The starting design was a 76-residue minibinder, set against a largely helical patch of a DUF4254 domain-containing protein from Gordonia. Every structure and effect described here came from a computed prediction, and nothing was measured.

Target: MSSSAPPGPRDLNGRVVEQGRLARLRSRLRPRAGAGPLTLDERVEVVARSDDDAIASSVALDASSWRAADEVILRHVVEVPPDRRAAAAAVAALDGYESVDDERWGPRPAPRDDRLVVLVLARVQLLDAMHLSQERSRMASLGSRHGGFAREWAVLQRPPL

Starting design: MKIKLKIEIINGFAYVYLYNGKDYYYFKISGDSIITTEDKSEAELFEIEFARLTARYYYKLFGPKLAKEYNLELVE

Co-folded model of the target and the binder:
Amino acid sequence: MSSSAPPGPRDLNGRVVEQGRLARLRSRLRPRAGAGPLTLDERVEVVARSDDDAIASSVALDASSWRAADEVILRHVVEVPPDRRAAAAAVAALDGYESVDDERWGPRPAPRDDRLVVLVLARVQLLDAMHLSQERSRMASLGSRHGGFAREWAVLQRPPL
Amino acid sequence: MKIKLKIEIINGFAYVYLYNGKDYYYFKISGDSIITTEDKSEAELFEIEFARLTARYYYKLFGPKLAKEYNLELVE
Repeated sequence: MSSSAPPGPRDLNGRVVEQGRLARLRSRLRPRAGAGPLTLDERVEVVARSDDDAIASSVALDASSWRAADEVILRHVVEVPPDRRAAAAAVAALDGYESVDDERWGPRPAPRDDRLVVLVLARVQLLDAMHLSQERSRMASLGSRHGGFAREWAVLQRPPL
Repeated sequence: MKIKLKIEIINGFAYVYLYNGKDYYYFKISGDSIITTEDKSEAELFEIEFARLTARYYYKLFGPKLAKEYNLELVE
């Protein structure tokens, strides 16, 4: 049977956390004044970023304004040959990543390599240093397997209240 | 039998694998899990911090039992 409830918040691996019956009821009864689960089309700001493959995830997050208790949008910029873009996006989608083609987060970066195109991949999740490292690894492999490379990552969150 | 759990750093990333003196079993991220593959083209390119955490985690998971049975060695 399919669920009729809207998706709940997402965990450290980007999976929707199934809520118990009481938690779902409490959610439906709350006023709509506060923020619900984060979505990819919300107003957000970059709280951490790097294009340096050598920086440790823990170092980058510790130096940032990232708030661990709140969901993030984890965004990757990957460069691949034009004829491999669709396949790379399809593989990323198996792990819950969406390809974002618009300029919701500012102008699209020009490719660093003239022979490649930019693929922007994003998903909502909770985050810690270990899972950032896991996803950086996944994207490095994705880029390499498709004739390209993972260029940079960014962590985006709602502006603080 | 001697089994090595090794990290091999290449161009700012790393492979993590088991080596038994003959065969290589590379670590791969599959969804939320680590699995192994003998096909190096499917091997994960690990961010270096994650490679170390992963190798240390699996060494500790198997170390007491496997160290006695297979002389398991962690090579970072």

The binder's loop from E42 to E47 ran along the target helix carrying S133, R136, S137, A140, S141 and R145. Just beyond it, in the binder's first helix, E49 hydrogen-bonded to target S57 and S58, and F50 lay against target M130, S133 and Q134. Elsewhere, binder F13 rested on target D53 and A140, while G31 and D32 met target N13, R15 and R138. Each trial changed the working design, the best one so far.

The first trial modeled E42K, and it appeared to impair binding severely. This loop glutamate had hydrogen-bonded through its backbone to target R145, and the lysine variant had no reliable pose. A positive charge beside that arginine was probably unwelcome.

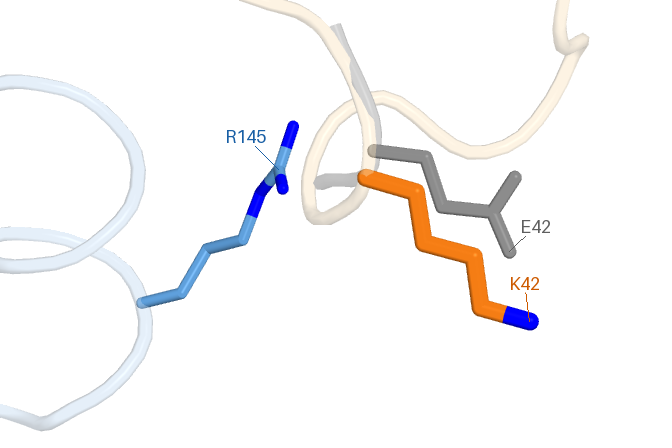
E42K near target R145, with the old side chain in gray, the new one in orange and target residues in blue. The close-ups each come from a single predicted structure, whose polar contacts are dashed; the description keeps to bonds found in a majority of the models.

When E44L went into the same loop, predicted affinity fell steeply. E44 had formed a hydrogen bond with target S141 and a salt bridge with R145. Leucine's side chain can make neither, and the model could no longer place the binder with confidence.

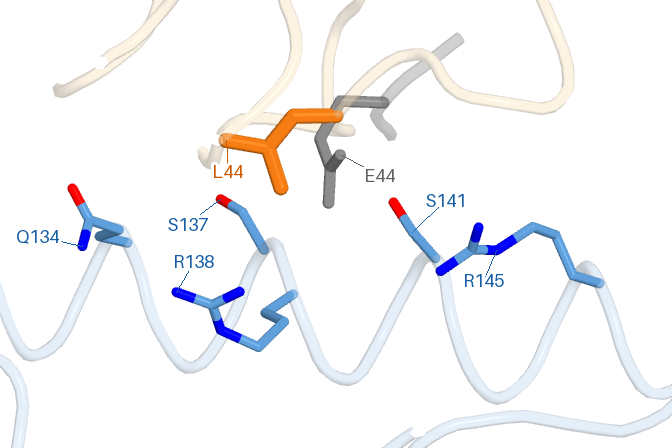
E44L with target Q134, S137, R138, S141 and R145.

The S41D substitution was about neutral for predicted affinity. Serine and aspartate both only grazed target R145 from this loop position, so the added charge seemed to find little use. Binder E49 lost its bond to the backbone of target S58, and the working design stayed as it was.

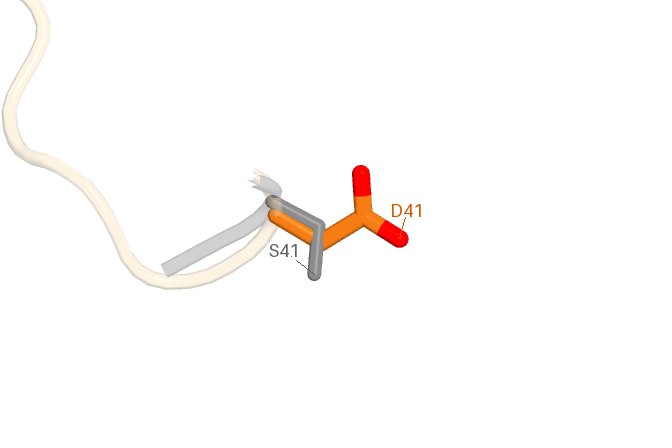
S41D, with no target residue close enough to draw.

Next came G12N, and the computed verdict was beneficial. The loop glycine had hardly reached target D53, whereas asparagine packed against both D53 and A54. That added surface plausibly outweighed the loss of binder E47's packing on target R136 and of E49's bond to the target S58 backbone. N12 joined the working design.

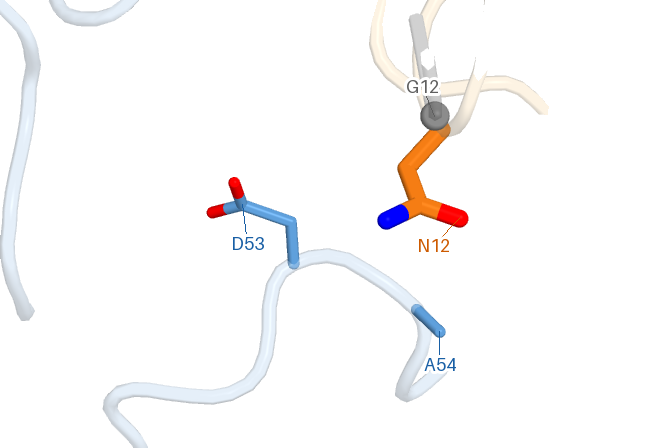
G12N beside target D53 and A54.

With L45E, the binder was predicted to bind far less tightly. The loop leucine had rested on target A140 while its backbone bonded to S141. The variant had no dependable pose, perhaps because covering an alanine's methyl group with a carboxylate costs water contacts and offers no charged partner in return.

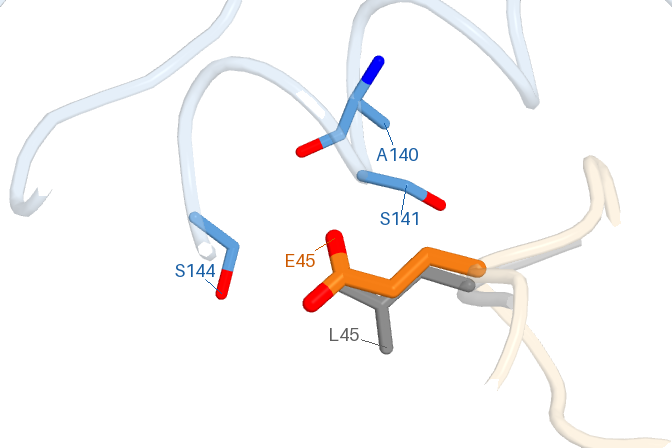
L45E laid onto the earlier design's pose, with target A140, S141 and S144.

E47K, further along the loop, gave a much looser predicted binder than the working design. E47 had hydrogen-bonded to target S133 and, through its backbone, to S137. No convincing complex emerged with lysine, whose charge would have sat near target R136, a likely source of repulsion.

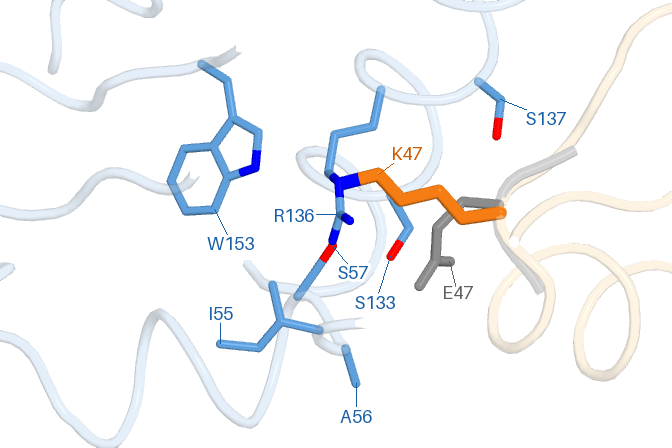
E47K laid onto the earlier design's pose, with target I55, A56, S57, S133, R136, S137 and W153.

Modeling F50D in the first helix suggested badly impaired binding. The phenylalanine ring had covered target M130, S133 and Q134, and with aspartate the binder's placement became uncertain. A short, charged side chain presumably could not replace a broad nonpolar face against methionine.

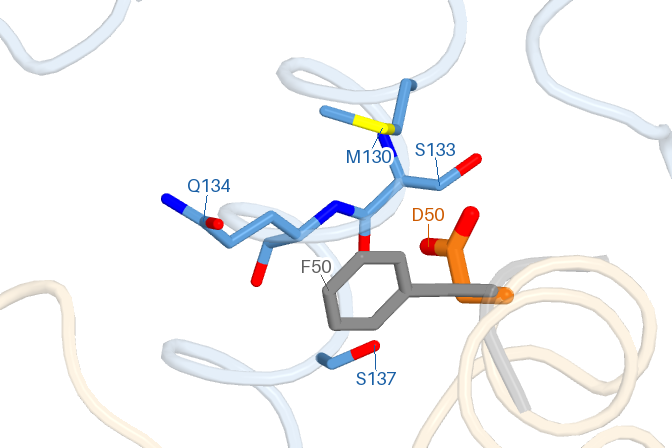
F50D laid onto the earlier design's pose, with target M130, S133, Q134 and S137.

Putting F13T into the binder's second strand sent predicted affinity sharply down. F13 had spanned target D53 and A140, which lie far apart in sequence. Threonine was probably too small to bridge them, and the variant found no firm pose.

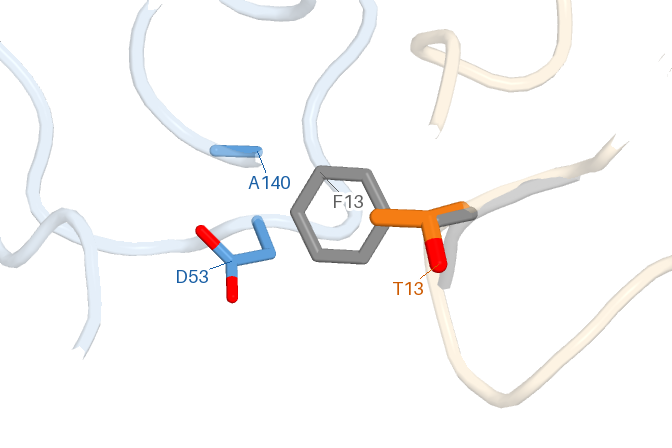
F13T laid onto the earlier design's pose, with target D53 and A140.

The L45Y substitution greatly reduced predicted affinity and left the binding pose unresolved. Tyrosine offers plenty of nonpolar surface, but its ring is longer and more rigid than leucine. It may have crowded target A140 and pushed the binder's backbone away from S141.

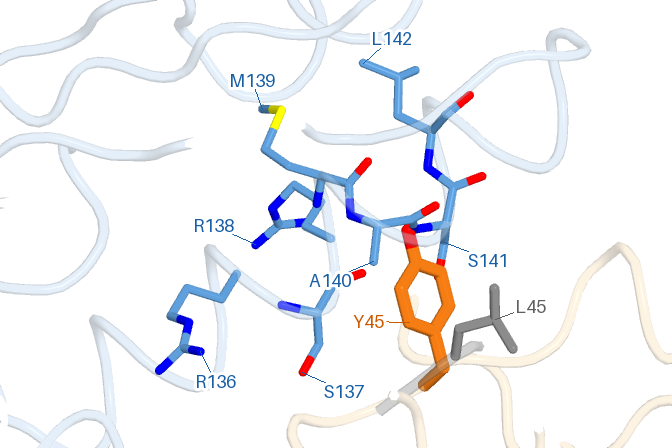
L45Y laid onto the earlier design's pose, with target R136, S137, R138, M139, A140, S141 and L142.

For E49R, the computed verdict was strongly detrimental. In the working design, this helix glutamate hydrogen-bonded to target S58. Arginine donates hydrogen bonds where glutamate accepts them, and it would bring a positive charge near target R136. Either could explain why no trustworthy pose remained.

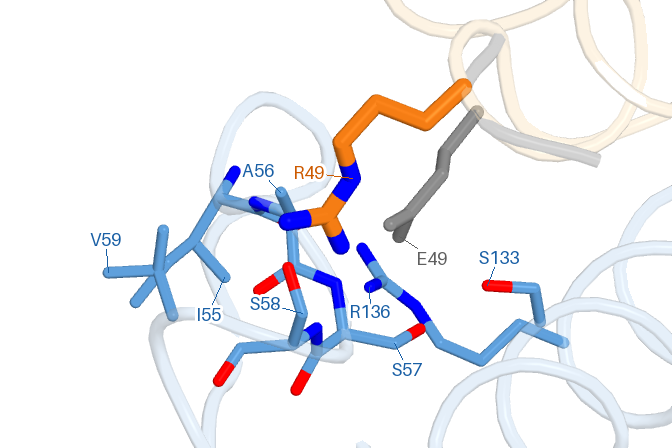
E49R laid onto the earlier design's pose, with target I55, A56, S57, S58, V59, S133 and R136.

With L45N, the binder appeared to bind far less tightly, again without a settled pose. Asparagine is close to leucine in size, but polar. Together with the glutamate and tyrosine results, this suggested that the spot over target A140 needed both moderate size and nonpolar character.

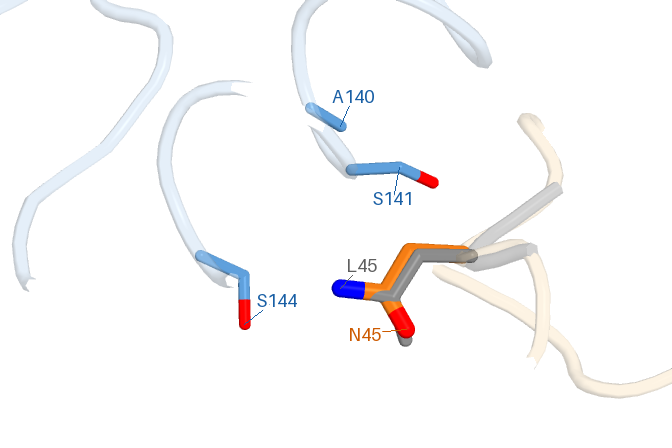
L45N with target A140, S141 and S144.

E42N made a looser predicted binder than the working design, although the backbone bond to target R145 survived. With the contacts unchanged, longer-range attraction to that arginine was a plausible explanation. It fit the order at this position: negative was best, neutral worse and positive far worse.

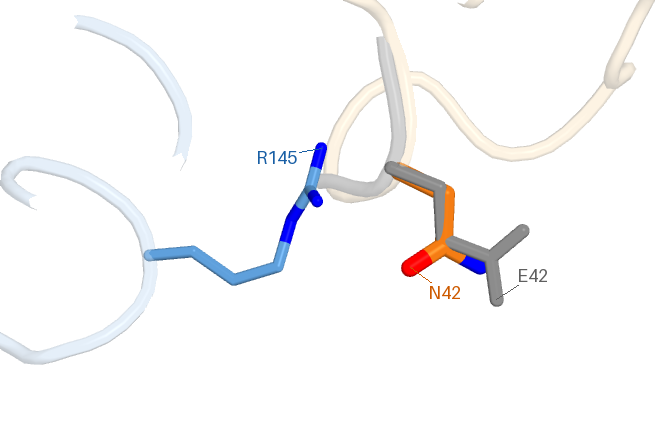
E42N near target R145.

The following trial modeled E44S, and it appeared to enhance binding. Serine gave up glutamate's bond to target S141 and its salt bridge with R145, but hydrogen-bonded to R145 instead. Binder I29 now packed on target S137, and E49 regained its bond to the target S58 backbone. A small polar residue may have let the surfaces settle closer, which the bulky, nonpolar leucine would not have done. S44 was carried forward.

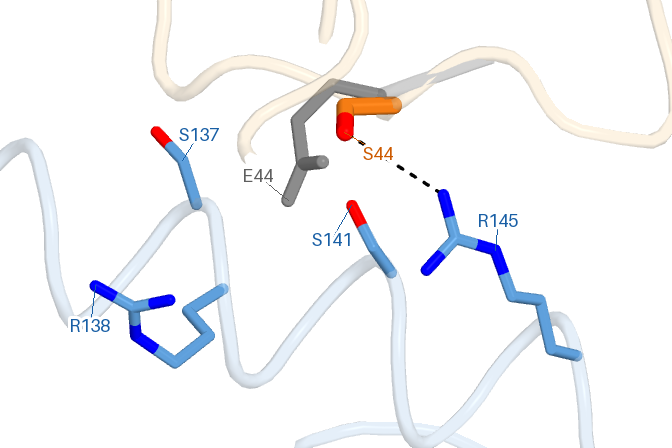
E44S with target S137, R138, S141 and R145.

When S44T was put in, predicted affinity fell. Threonine packed on target S137, but the hydrogen bond to R145 disappeared, as did binder I29's contact with S137. The extra methyl group seemed to compete with I29 and turn the hydroxyl from its partner, so serine stayed.

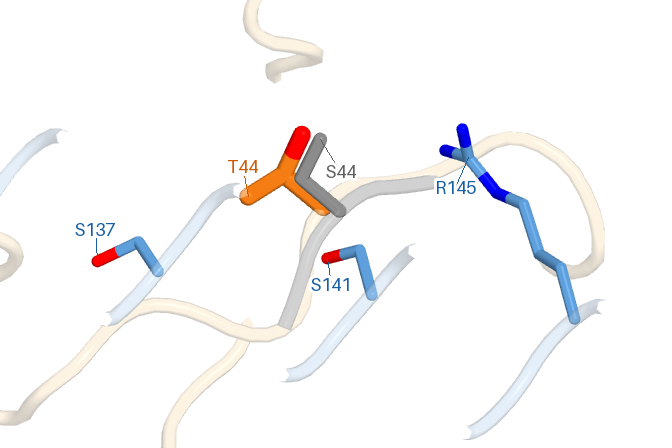
S44T with target S137, S141 and R145.

The G31E substitution reduced predicted affinity heavily. The loop kept its backbone bond to target R138, and neighboring binder D32 even gained a salt bridge to that arginine, so the contacts did not explain the drop. One possibility is that the loop needed a backbone shape that glycine adopts most easily.

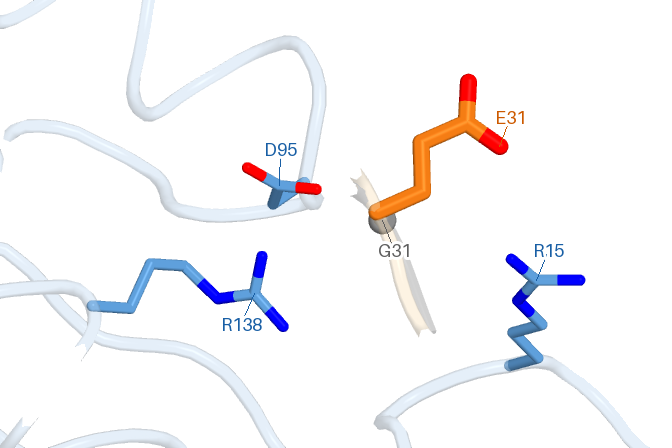
G31E with target R15, D95 and R138.

D32Y, next door, was computed to be detrimental. Aspartate had packed on target N13 and formed a salt bridge with R15. Tyrosine packed on both and hydrogen-bonded to the target's N13 backbone and R123. The wider reach apparently did not make up for the lost charge pair.

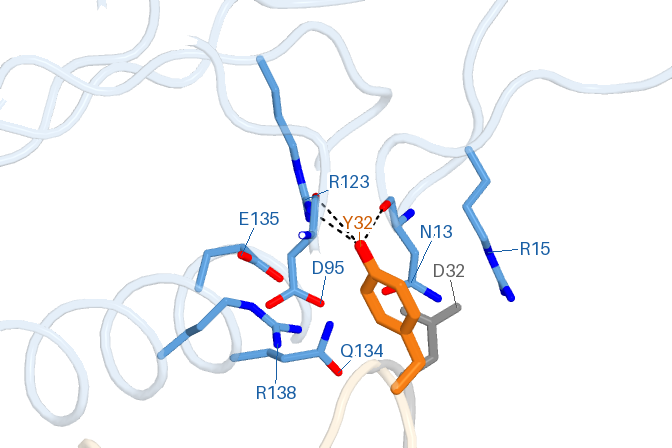
D32Y with target N13, R15, D95, R123, Q134, E135 and R138.

With E47V, the binder was predicted to bind more tightly. By this stage, E47 had a salt bridge with target R136 as well as its bond to S133. Valine lost both, but packed on R136 and kept the backbone bond to S137. Binder E49 gained packing on target A56 and lost its bond to the S58 backbone. A compact, uncharged side chain may suit the arginine's hydrocarbon stem, without the repulsion expected from lysine. V47 entered the working design.

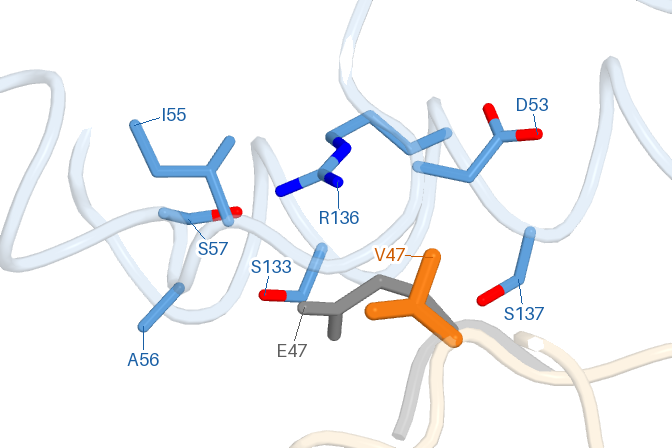
E47V with target D53, I55, A56, S57, S133, R136 and S137.

E38T gave a binder predicted to be about as tight as the working design. Neither residue made steady contact with the target from this loop position, which fit the lack of effect. The mutation was not kept.

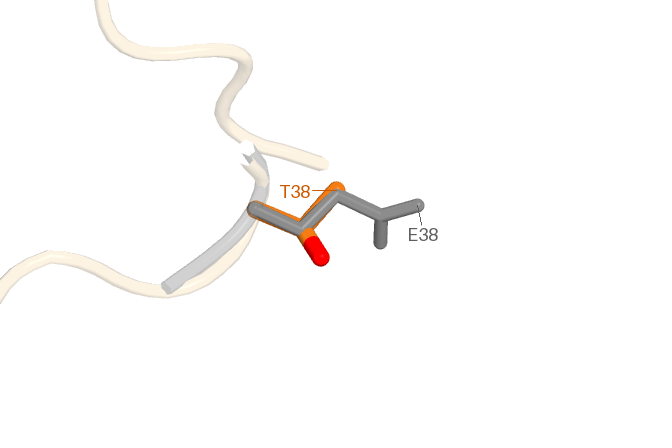
E38T, with no target residue near enough to show.

The best design overall combined G12N, E44S and E47V. It had a confidently modeled interface and was predicted to bind far better than the start.

Final design: MKIKLKIEIINNFAYVYLYNGKDYYYFKISGDSIITTEDKSEASLFVIEFARLTARYYYKLFGPKLAKEYNLELVE

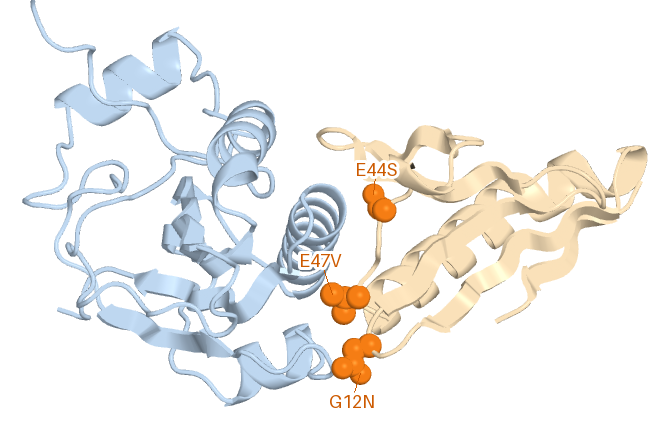
The whole final complex, with the target in pale blue, the binder in pale orange and side chains that differ from the start as orange spheres.

For this target, the predictions favored nonpolar side chains of the right size along its helix: binder F50 over target M130, S133 and Q134, F13 between target D53 and A140, V47 on target R136, and I29 on target S137. Binder position 45 preferred leucine to every alternative tried, although only its backbone bond to target S141 stood out in the final model. The binder's backbone also bonded to target R138, S137 and R145, from positions 31, 47 and 42.

Among the polar positions, the predictions favored binder N12 against target D53 and A54, and a small serine at 44. They favored acidic residues at binder 32 beside target R15, at 42 near target R145, and at 49, which ended up against target A56, S57 and S133. They argued against positive charge at 42, 47 and 49, small polar replacements for either phenylalanine, leucine or threonine at 44, and trading G31 for glutamate. Salt bridges had to be judged one by one: replacing the one at 32 hurt the prediction, while those at 44 and 47 gave way to smaller residues with better modeled binding.